Side-chain swaps in an antibody Fv against a YcfA-like protein

The starting antibody Fv covered a surface of strands and loops on the YcfA-like protein from Marine Group I, where hydrophobic side chains lay among polar and charged ones. All structures and outcomes were computed, and none was confirmed by experiment.

Target sequence: MKIKDYPELSWKQIQQVLENKGYVEIQMNEKCYIHLQKDKKNVRIIKVEKVPRLFLQHIINETRIPIEAFVNAK

Starting Fv: VH: EVQLQQSGAELVRPGALVKLSCKASGFTVSEFNMHWVKQRPEQGLELIGWILPRFDIIIYDPKFQDKASITADTSSNTAYLQLSSLTSEDTAVYYCARYDGFYIKYWGQGTTLTVSS VL: DIKMTQSPSSMSASLGESVTITCKASRDIYNVLSWYQQKPWKSPKTLIYYTDKLADGVPSRFSGSGSGQDYSLTISSLESDDTATYYCLQTLSDLPTFGSGTKLELK

Modelled complex:
Amino acid sequence: MKIKDYPELSWKQIQQVLENKGYVEIQMNEKCYIHLQKDKKNVRIIKVEKVPRLFLQHIINETRIPIEAFVNAK
Amino acid sequence: EVQLQQSGAELVRPGALVKLSCKASGFTVSEFNMHWVKQRPEQGLELIGWILPRFDIIIYDPKFQDKASITADTSSNTAYLQLSSLTSEDTAVYYCARYDGFYIKYWGQGTTLTVSS
Amino acid sequence: DIKMTQSPSSMSASLGESVTITCKASRDIYNVLSWYQQKPWKSPKTLIYYTDKLADGVPSRFSGSGSGQDYSLTISSLESDDTATYYCLQTLSDLPTFGSGTKLELK
């Protein structure tokens, strides 16, 4: 699937997809990033309203969550 | 291939201002957290701060907030560290580095700054 | 601000021995910790990330472990080339912080 087909999601939309897959937010009061963890997999998400498609690609690669879950979150 | 090419050694007088550069190749500087790290002679590594140019996000360690200014120029694919009001405490090697995921993956070769009275 | 307390500050060891360097964080950092090797007059080099994952090209005699606040780097079967200073780094927070470093000398 080409990068141009990736959705443009907010950080909260991405967080919701990860939480639906069992990721849990690490309680932090940080300004720039939110962190989620499931087992030994860690994800960080830049806190912006339009997360770049390349950043979403990195999240997909680390989590192995199918892109369809993110497309449906739109 | 990813490379970070830093500017050459500097010898300056106290009170001066210096601007160090870090030219990136093999990637677009605006898409990554670009870190600046200070190492005084025979001392450890200290983070000065970082920039994520795409979003105009800049974070400084409070110790450097009034000393350092971090910028980037996407047209030249270069990150910069400006240091002001130089003293002997600023004599150090300065590294730029690219942050990948949850660790610093690529390091520049370092720039030696000597502040001599 | 997350403080990293690294120990020991220096050590000597013989070829073929095993050594362990520790870092203690001032709070749980959820395994978001990396280890760096720096040889004299050289840039730092990444050894380990996410506590226990080896960076590309790093020999398996380097290993990392830990959780919560307590983390360790172990170097087994020491070689003369391992003479360097080692640093831990937490990158959980927006302001990453280094440990103070451990200088390792062979013989």

Binder residues are marked HC (heavy chain) or LC (light chain) and numbered sequentially along each chain. Each candidate was compared with the parent sequence, the best design up to that point.

The first candidate combined HC G101->E with LC Y30->E, Y50->S and T91->V. HC G101 had grazed target R44, LC Y30 had contacted target I26 and Q37, LC Y50 had hydrogen-bonded to target N42, and LC T91 had no steady partner. This binder was predicted to bind far less avidly than the parent sequence. It could not be placed reliably on the target, so the cause remained unclear, although losing both tyrosine rings may have contributed.

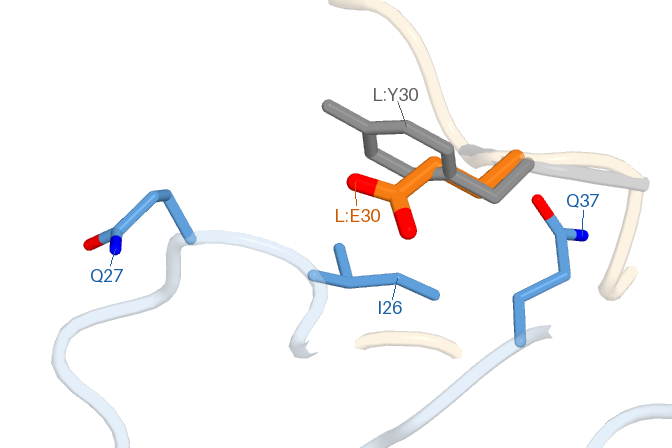
LC Y30->E is overlaid on the parent pose near target I26 and Q37, with the old side chain gray, the new one orange and target residues blue. The close-ups each come from a single predicted structure, whose polar contacts are dashed; the discussion ignores those that don't recur across predictions.

HC G101->F changed only the CDR-H3 glycine that lay lightly against target R44. With this swap, contact with the target was expected to strengthen, and the candidate became the parent sequence. The new ring packed against target F55 and H58, probably burying helical surface that glycine could not reach.

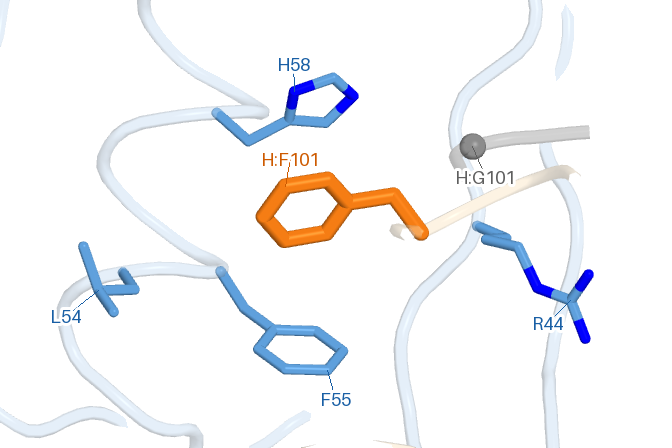
HC G101->F is shown with target R44, L54, F55 and H58.

HC I57->L and Y103->F were joined by LC Y30->D and D94->K. The HC residues had made little or no contact, whereas LC Y30 had engaged target I26, Q37 and N42, and LC D94 had hydrogen-bonded along target E30 to Y33. The swaps left the predicted hold on the target far looser. No dependable binding geometry emerged, but the LC swaps disturbed more contacts and were the likelier cause.

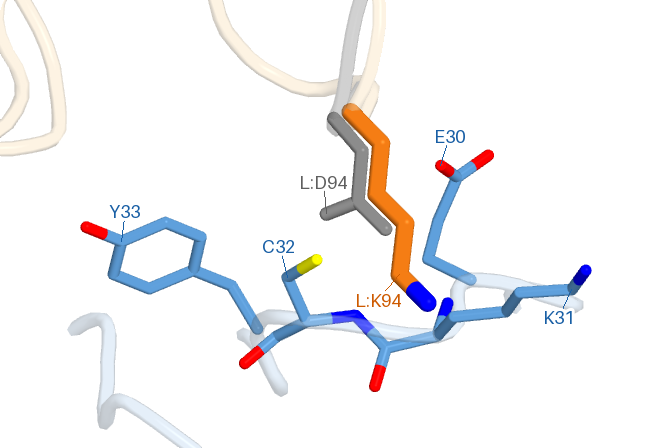
LC D94->K is overlaid on the parent pose beside target E30 to Y33.

LC L92->D replaced a CDR-L3 leucine that had rested on target M28 and H35. When it was introduced, the modelled complex was weaker. Aspartate still touched target M28 and hydrogen-bonded to H35, and LC R27 gained a salt bridge to target E30, but LC D94 lost its bond to the target Y33 backbone. The polar gains apparently did not repay the cost of putting a charge at a hydrophobic contact.

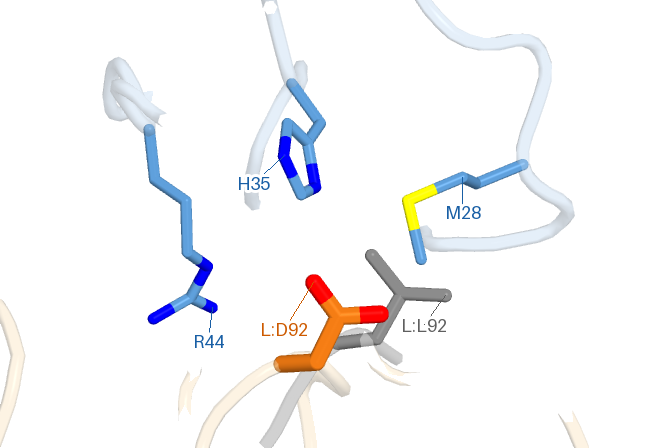
LC L92->D is shown with target M28, H35 and R44.

HC N33->V, R54->Y and F102->Y accompanied LC L92->R. The original residues had contacted target Y33, P52, V43/R44 and M28/H35, respectively. Carrying these swaps, the binder formed a predicted interaction much weaker than that of the parent sequence. HC Y102 bonded to the target R44 backbone and LC R92 paired with target E30, but the HC N33 hydrogen bond and the packing on target P52 and M28 disappeared. Those losses may together have outweighed the gains.

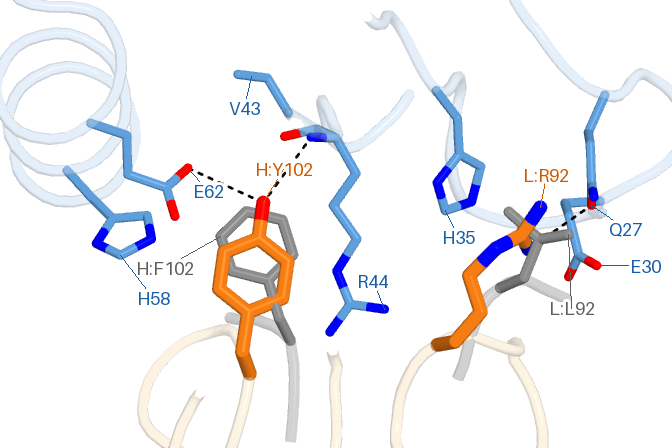
HC F102->Y and LC L92->R are shown with target Q27, E30, H35, R44 and H58.

The binder was next altered by HC R54->N and Y99->N with LC N31->L and D94->S, at positions that had met target P52, R44, N42 (faintly) and E30 to Y33, respectively. Its computed grip was thereby loosened. LC L31 reached target K40, but both HC asparagines were largely disengaged, and LC S94 kept only its main-chain bond to target E30. Losing the aspartate's bonds to the target backbone plausibly contributed.

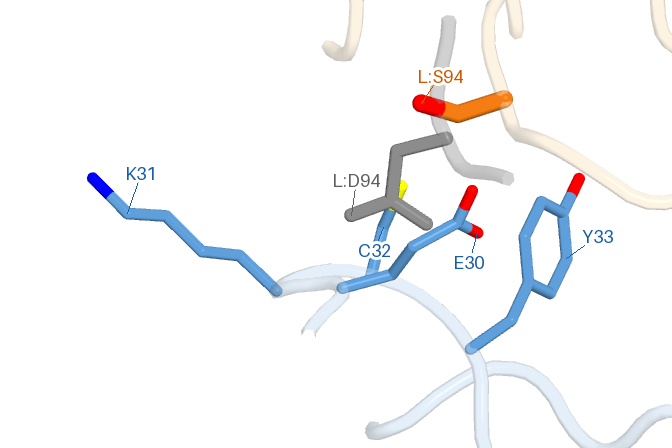
LC D94->S is shown with target E30, K31, C32 and Y33.

LC L92->F and S93->R changed the leucine on target M28 and H35 and a serine that had brushed target M28 and E30. This binder was expected to bind about as avidly as the parent sequence, which was retained. LC F92 kept the leucine's contacts and added target I26, while LC R93 formed a salt bridge with target E30. The contacts did not explain the absence of a gain.

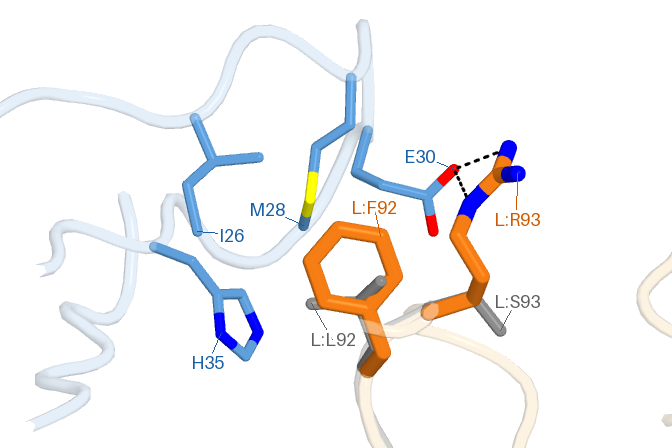
LC L92->F and S93->R are shown with target I26, M28, E30 and H35.

HC F102->L removed a CDR-H3 ring that had lain against target V43 and R44. With this swap, binding was predicted to persist essentially unchanged, and the leucine was not carried forward. It packed against target N42 and R44, while HC Y99 lost its hydrogen bond to target R44. A smaller hydrophobic side chain seemed sufficient here.

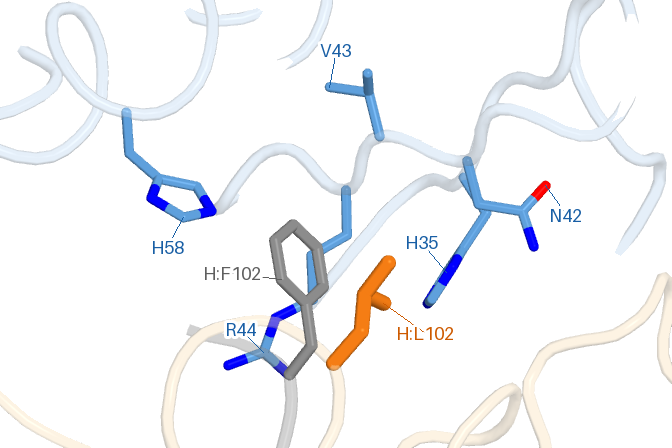
HC F102->L is shown with target N42, V43 and R44.

HC F55->E and Y99->M were combined with LC N31->E and D94->K. HC F55 had covered target V48 and P52, HC Y99 had bonded to target R44, LC N31 had skimmed target N42, and LC D94 had held target E30 to Y33. The swaps left the modelled hold much looser, and the binder's position was uncertain. An acid facing a hydrophobic patch and the loss of LC D94 were both plausible causes.

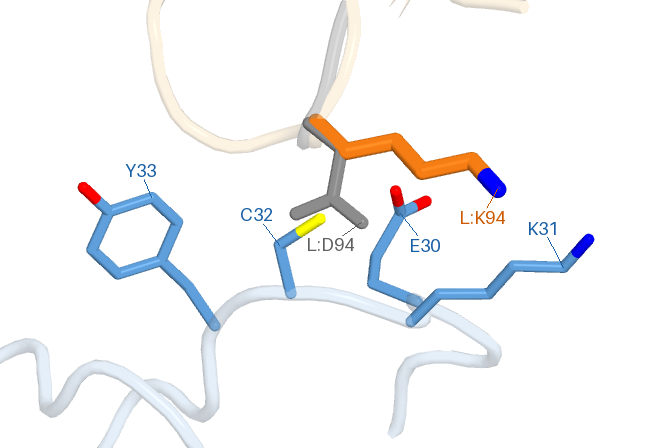
LC D94->K is superimposed on the parent pose near target E30 to Y33.

HC Y99->M and LC D94->K were then tested as a pair, replacing the same partners of target R44 and E30 to Y33. When they were introduced, the predicted complex was weaker. HC M99 made no lasting contact, and LC K94 touched only target E30. Although lysine removed a like-charge pairing with that glutamate, it cannot accept hydrogen bonds from backbone amides as aspartate can, which probably mattered more.

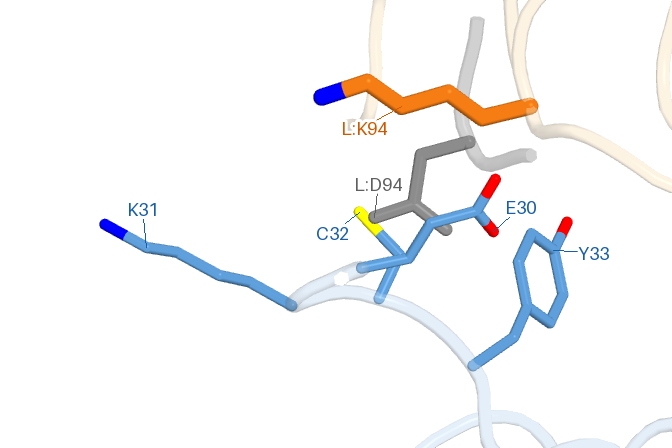
LC D94->K is shown with target E30, K31, C32 and Y33.

HC L52->D and LC L92->I replaced leucines that had packed against target I46 and M28/H35, respectively. Carrying both, the binder formed a computed interaction far weaker than that of the parent sequence. LC I92 preserved the leucine's contacts, but HC D52 left target I46, and nearby HC N33 and W50 lost contacts with target Y33 and C32. This pointed to the charge beside target I46 as the likelier problem.

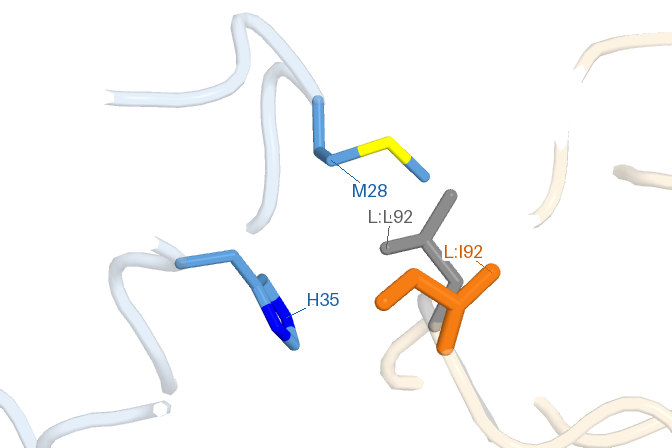
LC L92->I is shown with target M28 and H35.

The binder was altered by HC E31->G with LC Y30->P, L92->V and S93->Y. HC E31 and LC S93 had made only glancing contacts, while LC Y30 had met target I26, Q37 and N42, and LC L92 target M28 and H35. The predicted grip was loosened. LC P30 packed against target I26, M28 and H35, and LC Y93 against target M28 and E30, but LC V92 lost target H35. That loss, or proline reshaping CDR-L1, may have been responsible.

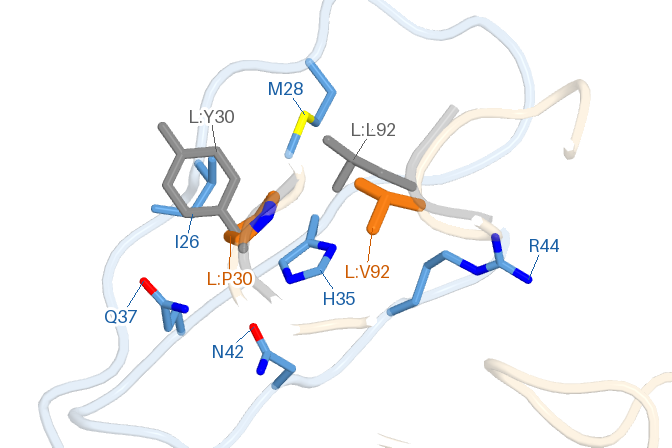
LC Y30->P and L92->V are shown with target I26, M28, H35 and Q37.

HC Y99->M and LC Y50->T replaced tyrosines that had packed against and hydrogen-bonded to target R44 and N42, respectively. This binder was predicted to bind more avidly than the parent sequence and took its place. Neither new residue made appreciable contact, although HC L52 gained target F55 and LC V32 gained target N42. The interface may have settled differently, but the local contacts did not explain the improvement.

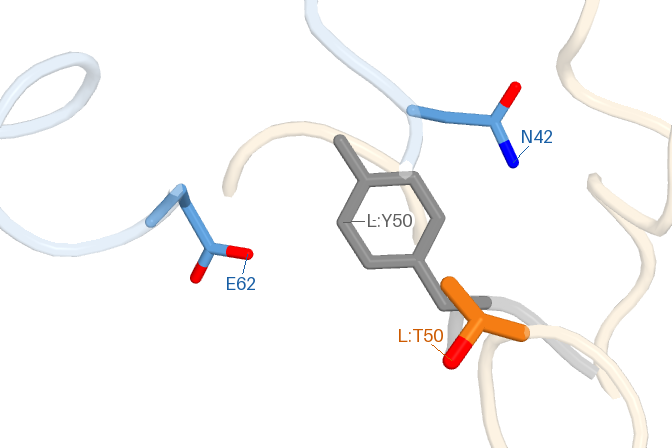
LC Y50->T is shown with target N42 and E62.

HC L52->F was combined with LC V32->Y, L92->F and the reversion T50->Y. HC L52 had touched target I46 and F55, LC V32 target N42, and LC L92 target M28 and H35, while LC T50 had no stable partner. With these swaps, contact with the target was expected to strengthen, and the candidate became the parent sequence. Both phenylalanines kept the leucines' partners, LC Y32 added target H35, LC Y50 hydrogen-bonded to target N42, and HC R54 formed a salt bridge with target E8. Larger rings probably filled the interface better, though no single swap could be credited.

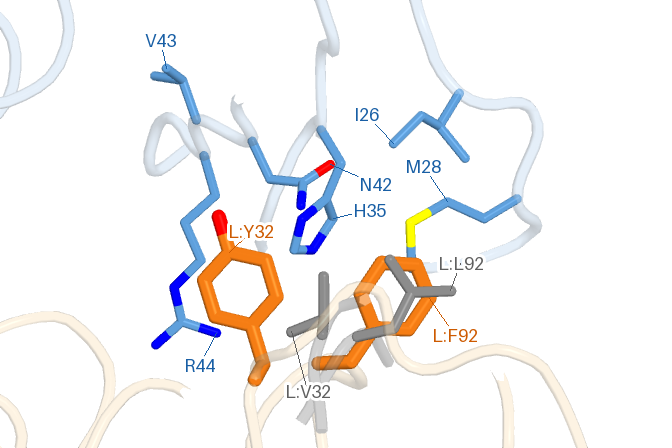
LC L92->F and V32->Y are shown with target M28, H35 and N42.

HC F55->I and LC Y30->L replaced rings that had covered target V48/P52 and I26/N42, respectively. The pair left the predicted hold far looser. HC I55 reached only target V48, and LC L30 kept only a main-chain bond to target N42. The smaller side chains, although hydrophobic, apparently could not span the same surfaces.

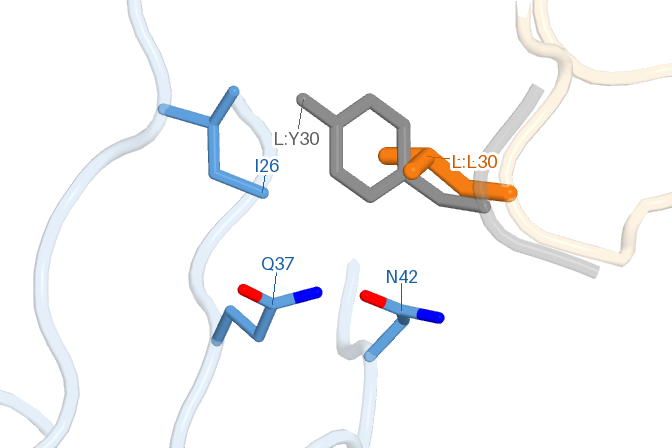
LC Y30->L is shown with target I26, Q37 and N42.

The best design carried HC L52->F, Y99->M and G101->F with LC V32->Y and L92->F. Its interface was modelled with confidence, and it was predicted to bind far more strongly than the starting Fv.

Final Fv: VH: EVQLQQSGAELVRPGALVKLSCKASGFTVSEFNMHWVKQRPEQGLELIGWIFPRFDIIIYDPKFQDKASITADTSSNTAYLQLSSLTSEDTAVYYCARMDFFYIKYWGQGTTLTVSS VL: DIKMTQSPSSMSASLGESVTITCKASRDIYNYLSWYQQKPWKSPKTLIYYTDKLADGVPSRFSGSGSGQDYSLTISSLESDDTATYYCLQTFSDLPTFGSGTKLELK

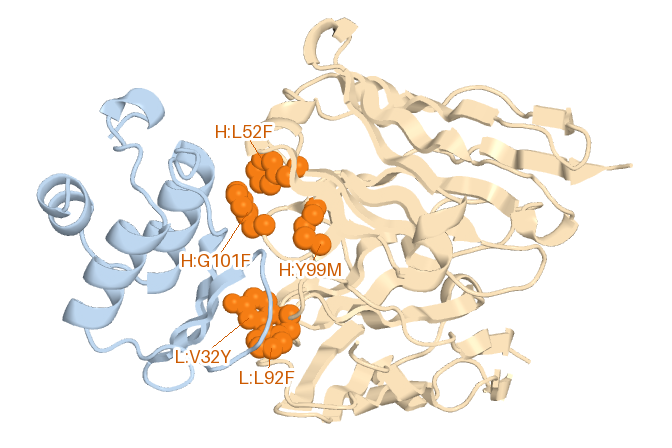
The whole final complex is shown with the target pale blue, the binder pale orange and the side chains that differ from the start as orange spheres.

Overall, the predictions favored aromatic side chains over the target's hydrophobic patches. The clearest case was HC F101 against target L54, F55 and H58, the only gain traced to a single swap. Combined swaps supported HC F52 on target I46 and F55, HC F55 on target V48 and P52, and LC Y30, Y32 and F92 across target I26, M28, H35 and N42. The favored polar contacts were those of LC D94 with the target K31 and C32 backbone and HC N33 with target Y33. HC position 102 tolerated leucine, and tyrosine was dispensable at HC 99 and LC 50. The predictions disfavored aspartate at LC 92, as well as combinations that put acids at HC 52, HC 55 or LC 30, removed the aromatic rings at the latter two, or replaced LC D94, even with a charge complementary to target E30.